The target is prophage Lp2 protein 24 from Peptoniphilus, or possibly one domain of it: MIHKIVIKNRLPGMNEVINKNRVNKFAGARLKKETTEMIAWNIKAQMNGKIKNQIDITFKWHCKDKRRDKDNIMSAQKFIFDGLQMAGIIKNDGWNEVRNISHEFLMSGTEMVEIYMQEV

The starting binder is a nanobody, numbered sequentially along its chain: QVQLQESGGGLVQAGGSLRLSCAASGRTSSIRIMGWFRQAPGKEREFVAAILLSYGVTYDADSVKGRFAISRDNAKNTVYLQMNSLKPEDTAVYYCAASRTTRPTERPEDFDYWGQGTQVTVSS

Modelled complex:
């Protein structure tokens, strides 16, 4: 079974979290928390129930420009895994829950991410 | 220390529309989520829709999906419930609720503040 979630927001990467911490010591933690919460709400709006089987997950990142390196863009996967757990879709993001992780990048004129989860 | 005031209820014909409003006052900076519940006579209070105030992300109960839409105006500390294609089964007292929590929830016990309710009656 395959599940699809769309997050129609530009997600911060770890560089943005680090830069927020330079503003003050709590700003990065707040950015992480708020980002995770926003993602969990988007997941809850698009999915019901829990995935019990192991998944392969593909992140399809849509970008407006090339200003951020791909490793920074994809680092936002951490917030997505945390959001999946907060929304109750997956129990954990360990070896038993997640098999393969793939990232794709497109220049599509929007800032968004499509998340495909295939039950194995 | 947070007060919620609903308005916009009333009598409407089936197929019609209403827009409910809920204004929050008091110490509103602690509120993270606002939502709507409803209670028909003889039934338990039922989740309708909720919104995460910071990002404006919403979700709705399956029974109203596609017909109702929650929205916000953060400058006015107000949320709205646009109700379209109303059915007699939508007849209920509609309650505004607010929570200091940020996790998505449909449970009434997770909401800290409640309005007095506004009656919506849908005639056939």
């Amino acid at each position: 079974m395959i599940h699809k979630i769309v997050i129609k927001n530009r997600l911060p990467g770890m560089n943005e979290v680090i830069n927020k911490n330079r503003v003050n010591k709590f700003a990065g933690a707040r950015l992480k928390k708020e980002t995770t919460e926003m993602i969990a709400w988007n997941i809850k709006a698009q999915m019901n129930g829990k995935i019990k089987n192991q998944i392969d997950i593909t992140f399809k990142w849509h970008c407006k420009d090339k200003r951020r390196d791909k490793d920074n863009i994809m680092s936002a996967q951490k917030f997505i895994f945390d959001g999946l757990q907060m929304a109750g879709i997956i129990k954990n993001d360990g070896w038993n829950e997640v098999r393969n992780i793939s990232h794709e990048f497109l220049m599509s004129g929007t800032e968004m991410v499509e998340i495909y989860m295939q039950e194995v | 220390q947070v007060q919620l005031q609903e308005s916009g209820g009333g009598l409407v014909q089936a197929g019609g529309s209403l827009r409910l409003s809920c204004a929050a006052s008091g110490r509103t900076s602690s509120i993270r989520i606002m939502g709507w519940f409803r209670q028909a006579p003889g039934k338990e209070r039922e989740f309708v829709a909720a919104i995460l105030l910071s990002y404006g992300v919403t979700y709705d109960a399956d029974s109203v999906k596609g017909r109702f839409a929650i929205s916000r105006d953060n400058a006015k500390n107000t949320v709205y419930l646009q109700m379209n294609s109303l059915k007699p089964e939508d007849t209920a007292v509609y309650y505004c609720a607010a929570s200091r929590t940020t996790r998505p929830t449909e449970r009434p016990e997770d909401f800290d503040y409640w309005g007095q309710g506004t009656q919506v009656t849908v005639s056939s």

The site is mostly helical, comprising the target's Lys33, Glu37, Met38, Ala40, Trp41, Asn42, Lys44, Ala45 and Met86, plus Asn48 in a loop. All three of the nanobody's CDR loops reach it. Every structure here is computed, and every change in binding reflects a model's assessment of the interface, with nothing measured. Each round mutates the parent sequence, meaning the best design so far.

We begin in CDR2 with L52V and Y59L. The binder's Leu52 rests against the target's Glu37 and Trp41, and Tyr59 spans its Trp41, Lys44 and Ala45. Benchmarked against the parent sequence, the variant ranks lower for predicted binding. No reliable pose emerges. Both replacements are smaller, so they may simply fall short of the surface.

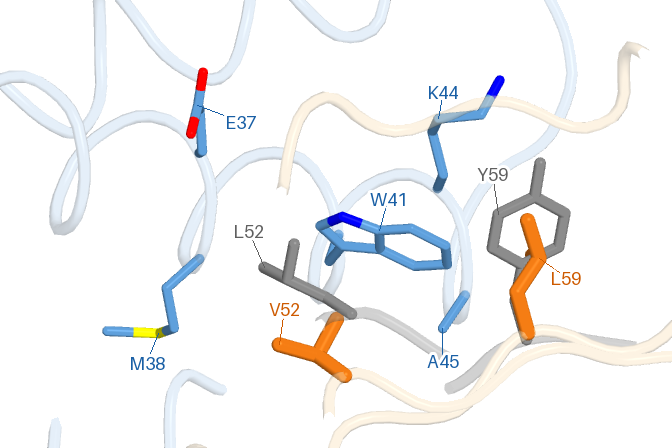
Y59L and L52V near the target's Glu37, Trp41 and Lys44, with old side chains gray, new ones orange and target residues blue. Each close-up shows one of several predicted models, with close polar atoms joined by dashes; the text counts only contacts that most of the models share.

Round 2 makes T102P and P104Y in CDR3. Thr102 packs against and hydrogen-bonds to the target's Glu37, while its backbone bonds to Trp41. Pro104 lies against the target's Ala40, Trp41 and Lys44. The variant is predicted to be the weaker binder, and its placement is uncertain. Proline restricts the backbone, so adding one and removing another could reshape the loop.

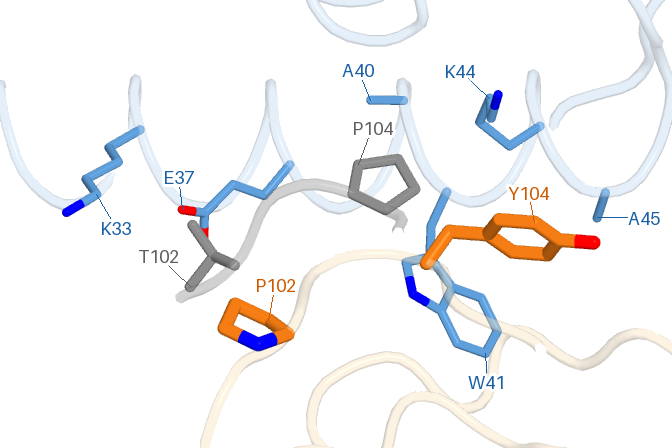
P104Y and T102P beside the target's Glu37, Ala40, Trp41 and Lys44.

Round 3 pairs Y55V with T102A. Tyr55 touches the target's Glu34 and Met38, and Thr102 has the contacts just described. The model's guess is that the pair strengthens binding, and it becomes the parent sequence. Val55 retains only Met38. Ala102 gives up the side-chain hydrogen bond to Glu37 but keeps the packing and the backbone bond to Trp41. The binder's Val57 also loses the target's Asn42. Lost contacts do not explain a gain, though smaller side chains might let the loops settle more comfortably.

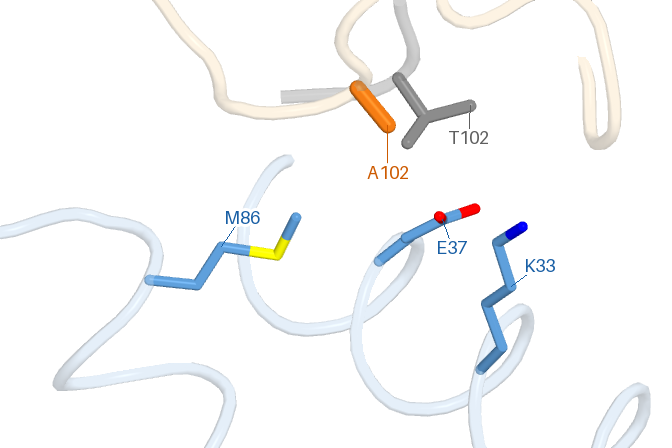
T102A with the target's Lys33, Glu37 and Met86.

Round 4 tries A50D and L52I. Ala50 and Leu52 both meet the target's Trp41, and Leu52 also meets Glu37. For this target, the computed effect is strongly unfavorable. The model cannot place the variant with confidence. Aspartate would press a charge against an aromatic ring, a plausible cost, while isoleucine moves bulk closer to the backbone.

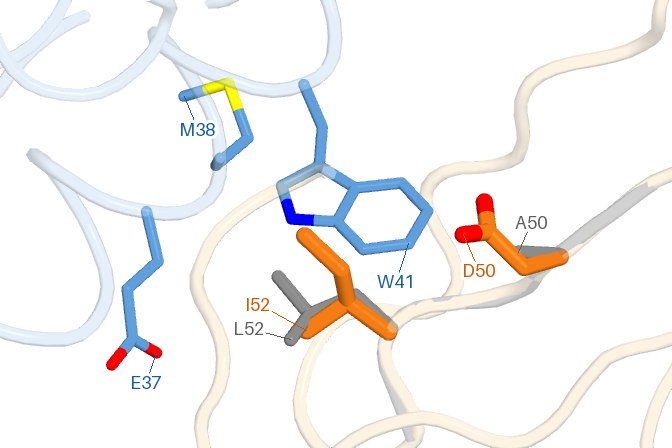
L52I and A50D overlaid on the parent's pose, near the target's Glu37, Met38 and Trp41.

Round 5 brings A50L and A102P. Ala50 touches the target's Trp41, while Ala102 touches Glu37 and makes the backbone bond to Trp41. Where these mutations are made, predicted affinity drops sharply, with no dependable pose. Leucine may be too large for the space beside the tryptophan, and proline may distort the backbone that bonds to it.

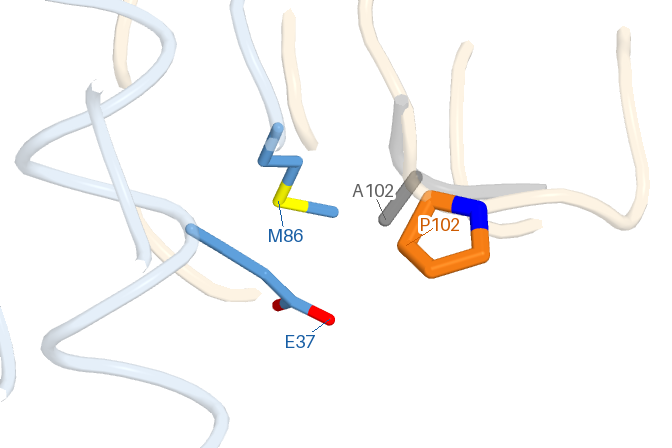
A102P overlaid on the parent's pose, with the target's Glu37 and Met86.

Round 6 combines L52P and V55D. Leu52 covers the target's Glu37 and Trp41, and Val55 leans on its Met38. Against the parent sequence, the variant ranks far lower for predicted binding. Its docking is unresolved. Proline could bend CDR2, and aspartate puts a negative charge beside a methionine on an acidic stretch of helix.

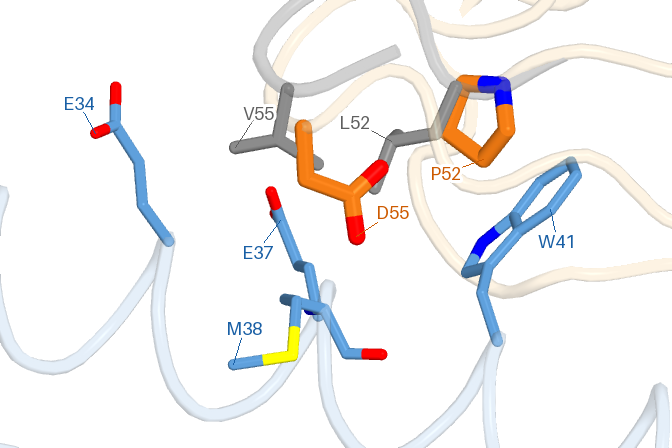
L52P and V55D overlaid on the parent's pose, near the target's Glu34, Glu37, Met38 and Trp41.

Round 7 introduces I33L and A102L. Ile33, in the binder's CDR1, packs against the target's Trp41, and Ala102 sits against its Glu37. This variant is modelled as a much weaker binder, without a trustworthy pose. Both replacements are hydrophobic, so the likelier problem is shape: different branching at 33, or extra bulk at 102.

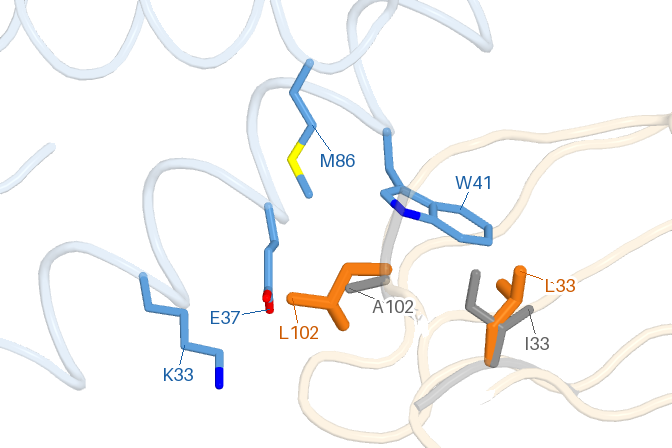
A102L and I33L overlaid on the parent's pose, beside the target's Lys33, Glu37 and Trp41.

Round 8 takes L52I with V57P. Both original residues contact the target's Trp41, and Leu52 reaches Glu37 too. The expectation is that the pair greatly weakens binding. No convincing complex forms in the model. Valine and isoleucine at 52 both branch near the backbone and both appear in losing variants, although a second mutation always shares the suspicion.

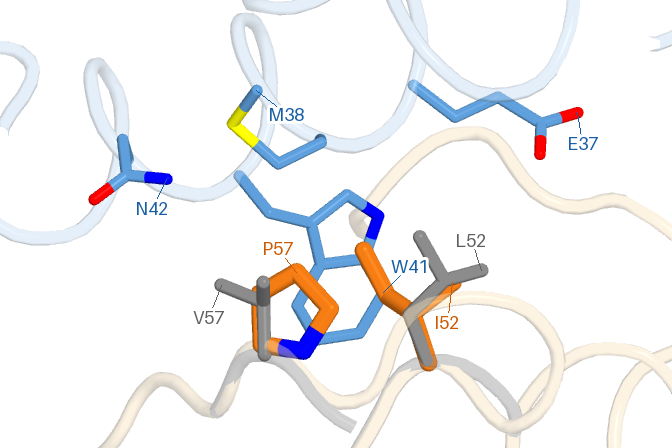
V57P and L52I overlaid on the parent's pose, with the target's Glu37, Trp41 and Asn42.

Round 9 makes R32N and I33V. In the parent sequence, Arg32 forms a salt bridge with the target's Glu37, while lying near the like charge of its Lys33. The binder's Ile33 touches Trp41. The predicted effect is very unfavorable, and the pose is uncertain. Asparagine cannot make the salt bridge and valine offers the ring less surface, so either could be responsible.

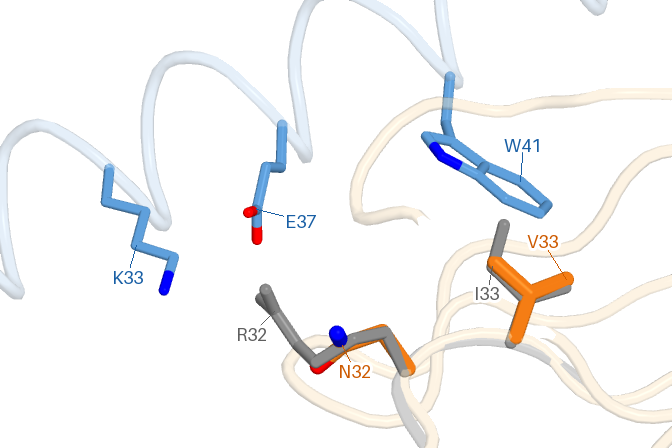
R32N and I33V overlaid on the parent's pose, near the target's Lys33, Glu37 and Trp41.

Round 10 tests Y59R and R103A. Tyr59 lies across the target's Trp41, Lys44 and Ala45. Arg103 packs against the target's Met86 and hydrogen-bonds to its backbone. With these mutations, computed affinity falls steeply, and the model settles on no clear arrangement. Arginine at 59 would bring positive charge toward Lys44, while alanine at 103 probably cannot reach Met86.

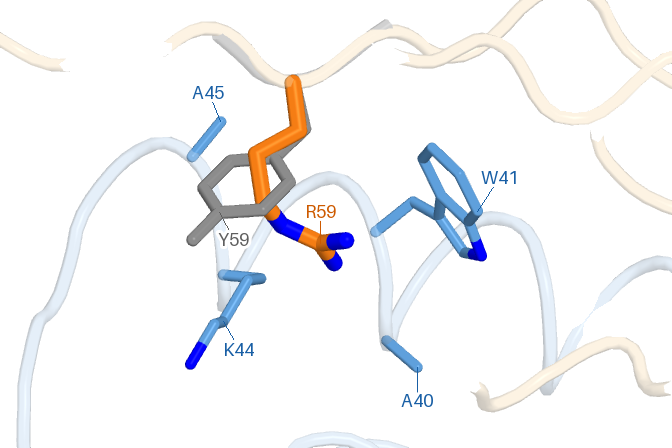
Y59R overlaid on the parent's pose, with the target's Trp41, Lys44 and Ala45.

Round 11 pairs L52M with T58S. Leu52 contacts the target's Glu37 and Trp41, whereas Thr58 only grazes Trp41 and Ala45. Benchmarked against the parent sequence, the variant ranks higher for predicted binding, and both mutations are carried forward. Met52 keeps both contacts and adds the target's Met38, while Ser58 remains peripheral. Elsewhere, Val57 regains the target's Asn42, Pro104 reaches its Met86, and Glu106 forms a salt bridge with its Lys44, although Arg103 loses its hydrogen bond. A flexible, unbranched methionine may follow the helix surface better, but its contribution cannot be separated from the serine's.

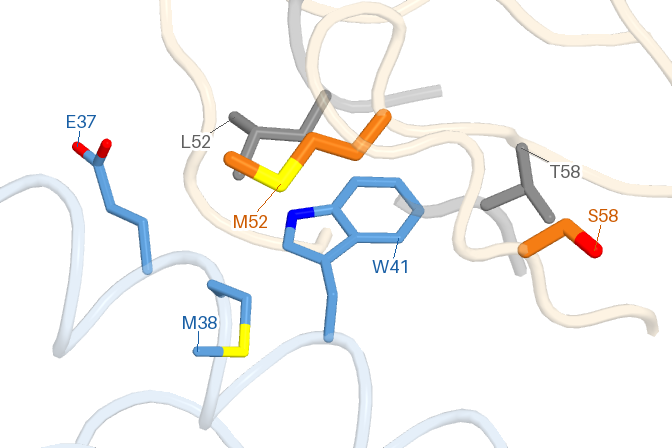
L52M and T58S beside the target's Glu37, Met38 and Trp41.

Round 12 tries I33M and S58D. The binder's Ile33 presses on the target's Trp41, and Ser58 brushes Trp41 and Ala45. The variant is expected to be a far weaker binder, and it has no secure pose. Methionine may fit position 33 less snugly than isoleucine, or aspartate may be costly so near a nonpolar patch.

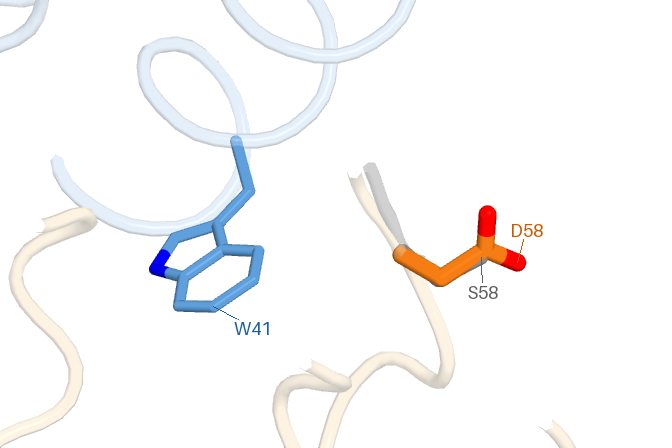
S58D overlaid on the parent's pose, near the target's Trp41.

Round 13 makes A102T and E106R. Ala102 touches the target's Glu37 and bonds through its backbone to Trp41, and Glu106 pairs with the target's Lys44. The model's guess is that binding weakens greatly. It offers no firm placement. Threonine at 102 was compatible with docking in the starting design, so suspicion falls more on the charge reversal, which would turn attraction to Lys44 into repulsion.

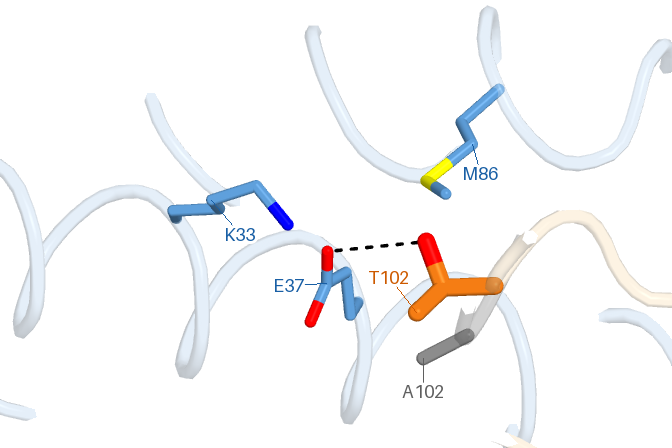
A102T with the target's Lys33, Glu37 and Met86.

Round 14 combines I51M and T101S. Ile51 makes only glancing contact with the target's Trp41, and Thr101 has no consistent target contact. The computed effect is favorable, and this becomes the parent sequence. Met51 still only skims the ring, and Ser101 stays clear of the target. The contacts do not explain the gain, which might come from how the loops are supported.

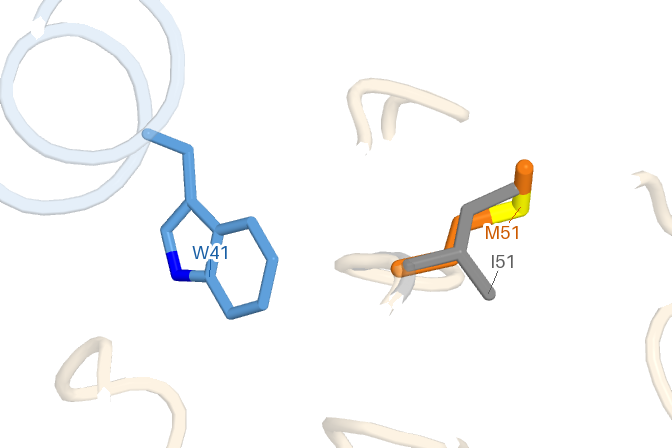
I51M near the target's Trp41.

Round 15 introduces R32G and V57P. Arg32 bridges to the target's Glu37, and Val57 packs against its Trp41 and Asn42. Where these mutations are made, predicted affinity falls a long way. Gly32 makes no lasting contact, and Pro57 keeps only Trp41. The binder's Ala102 also loses Glu37, and its framework residue Asp62 loses a hydrogen bond to the target's Asn48. Such scattered losses suggest that the whole binder shifts.

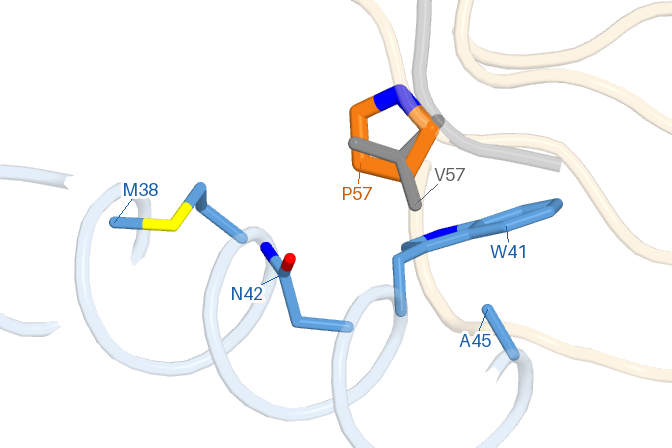
V57P with the target's Met38, Trp41, Asn42 and Ala45.

Round 16 tests S58T and R103P. Ser58 lightly touches the target's Trp41 and Ala45, and Arg103 rests on its Met86. Compared with the parent sequence, the variant ranks far lower for predicted binding. Yet Thr58 and Pro103 keep those same contacts, leaving the drop unexplained. One possibility is strain in CDR3 from a proline directly before Pro104.

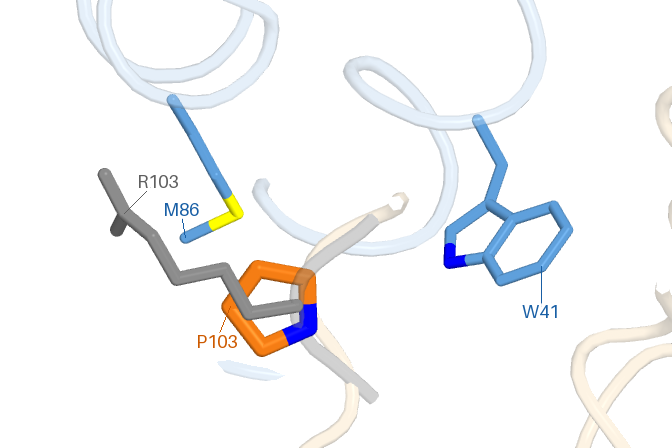
R103P beside the target's Trp41 and Met86.

Round 17 makes V57S and Y59F. Val57 touches the target's Trp41 and Asn42, and Tyr59 its Trp41, Lys44 and Ala45. The variant is modelled as the weaker binder. Phe59 keeps all three partners, but Ser57 loses Asn42. The binder's Met52 also loses the target's Met38, while Pro104 gains its Ala87. Thinner packing along CDR2 is a plausible cause, though the missing tyrosine hydroxyl could matter too.

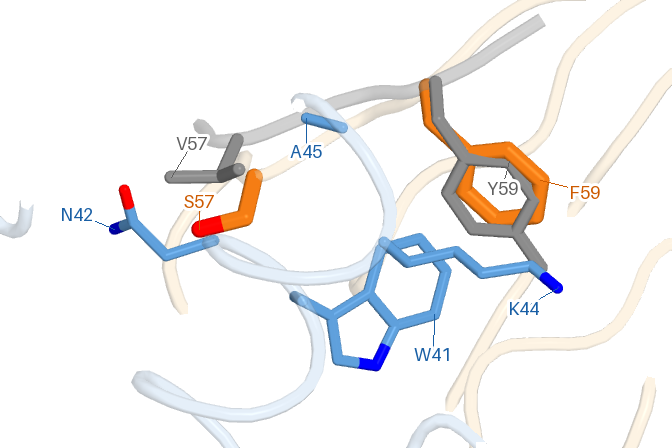
Y59F and V57S near the target's Trp41, Asn42, Lys44 and Ala45.

Round 18 pairs S58T with P104R. Ser58 sits at the edge of the target's Trp41 and Ala45, while Pro104 nestles among its Ala40, Trp41, Lys44 and Met86. The expectation is that binding weakens greatly, and no reliable pose is found. Arginine would replace a compact ring with a long, charged chain close to Lys44. Threonine at 58 docked in earlier designs, making it the less likely cause.

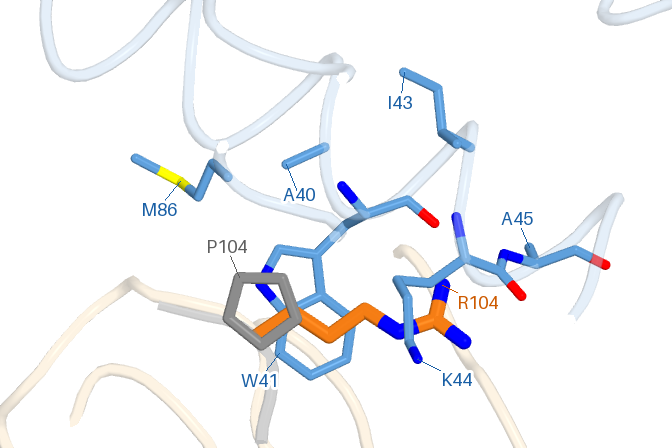
P104R overlaid on the parent's pose, among the target's Ala40, Trp41, Lys44 and Met86.

The best design overall comes from round 14 and carries I51M, L52M, Y55V, T58S, T101S and T102A. Its modelled interface is confident, and its predicted binding is far better than that of the starting nanobody.

Its sequence is: QVQLQESGGGLVQAGGSLRLSCAASGRTSSIRIMGWFRQAPGKEREFVAAMMLSVGVSYDADSVKGRFAISRDNAKNTVYLQMNSLKPEDTAVYYCAASRSARPTERPEDFDYWGQGTQVTVSS

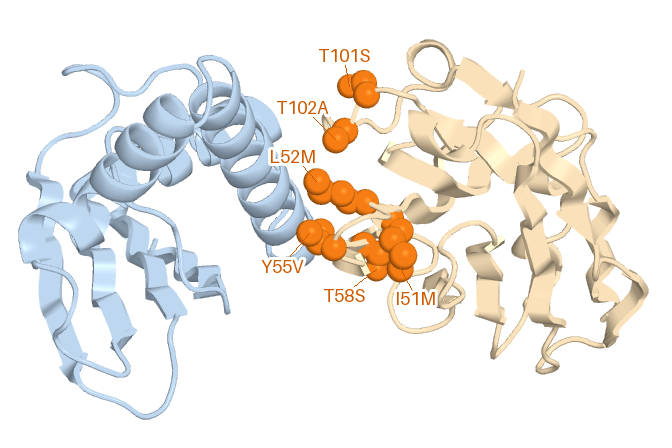
The final complex, with the target pale blue, the binder pale orange and side chains that differ from the start shown as orange spheres.

What the predictions favor is a close, largely nonpolar enclosure of the target's Trp41. The binder builds it from Ile33, a small Ala50, a flexible Met52, a compact Val57, an aromatic Tyr59 and the ring of Pro104. A small residue at 102 fits against the target's Glu37 while its backbone bonds to Trp41. Met52 and Val55 cover the target's Met38, and Arg103 and Pro104 cover its Met86.

Around this core, the favored design has complementary polar groups: Arg32 for the target's Glu37, Glu106 for its Lys44 and Asp62 for its Asn48. It also carries methionine at 51 and serine at 58 and 101, with little or no direct contact.

The predictions argue against new prolines in the binding loops, aspartate at 50, 55 or 58, and new positive charges near the target's Lys44. They also disfavor extra bulk at 50, 102 or 104, branching near the backbone at 52, and even conservative changes to the binder's Ile33. Because every mutation comes with a partner, these preferences are inferences from pairs.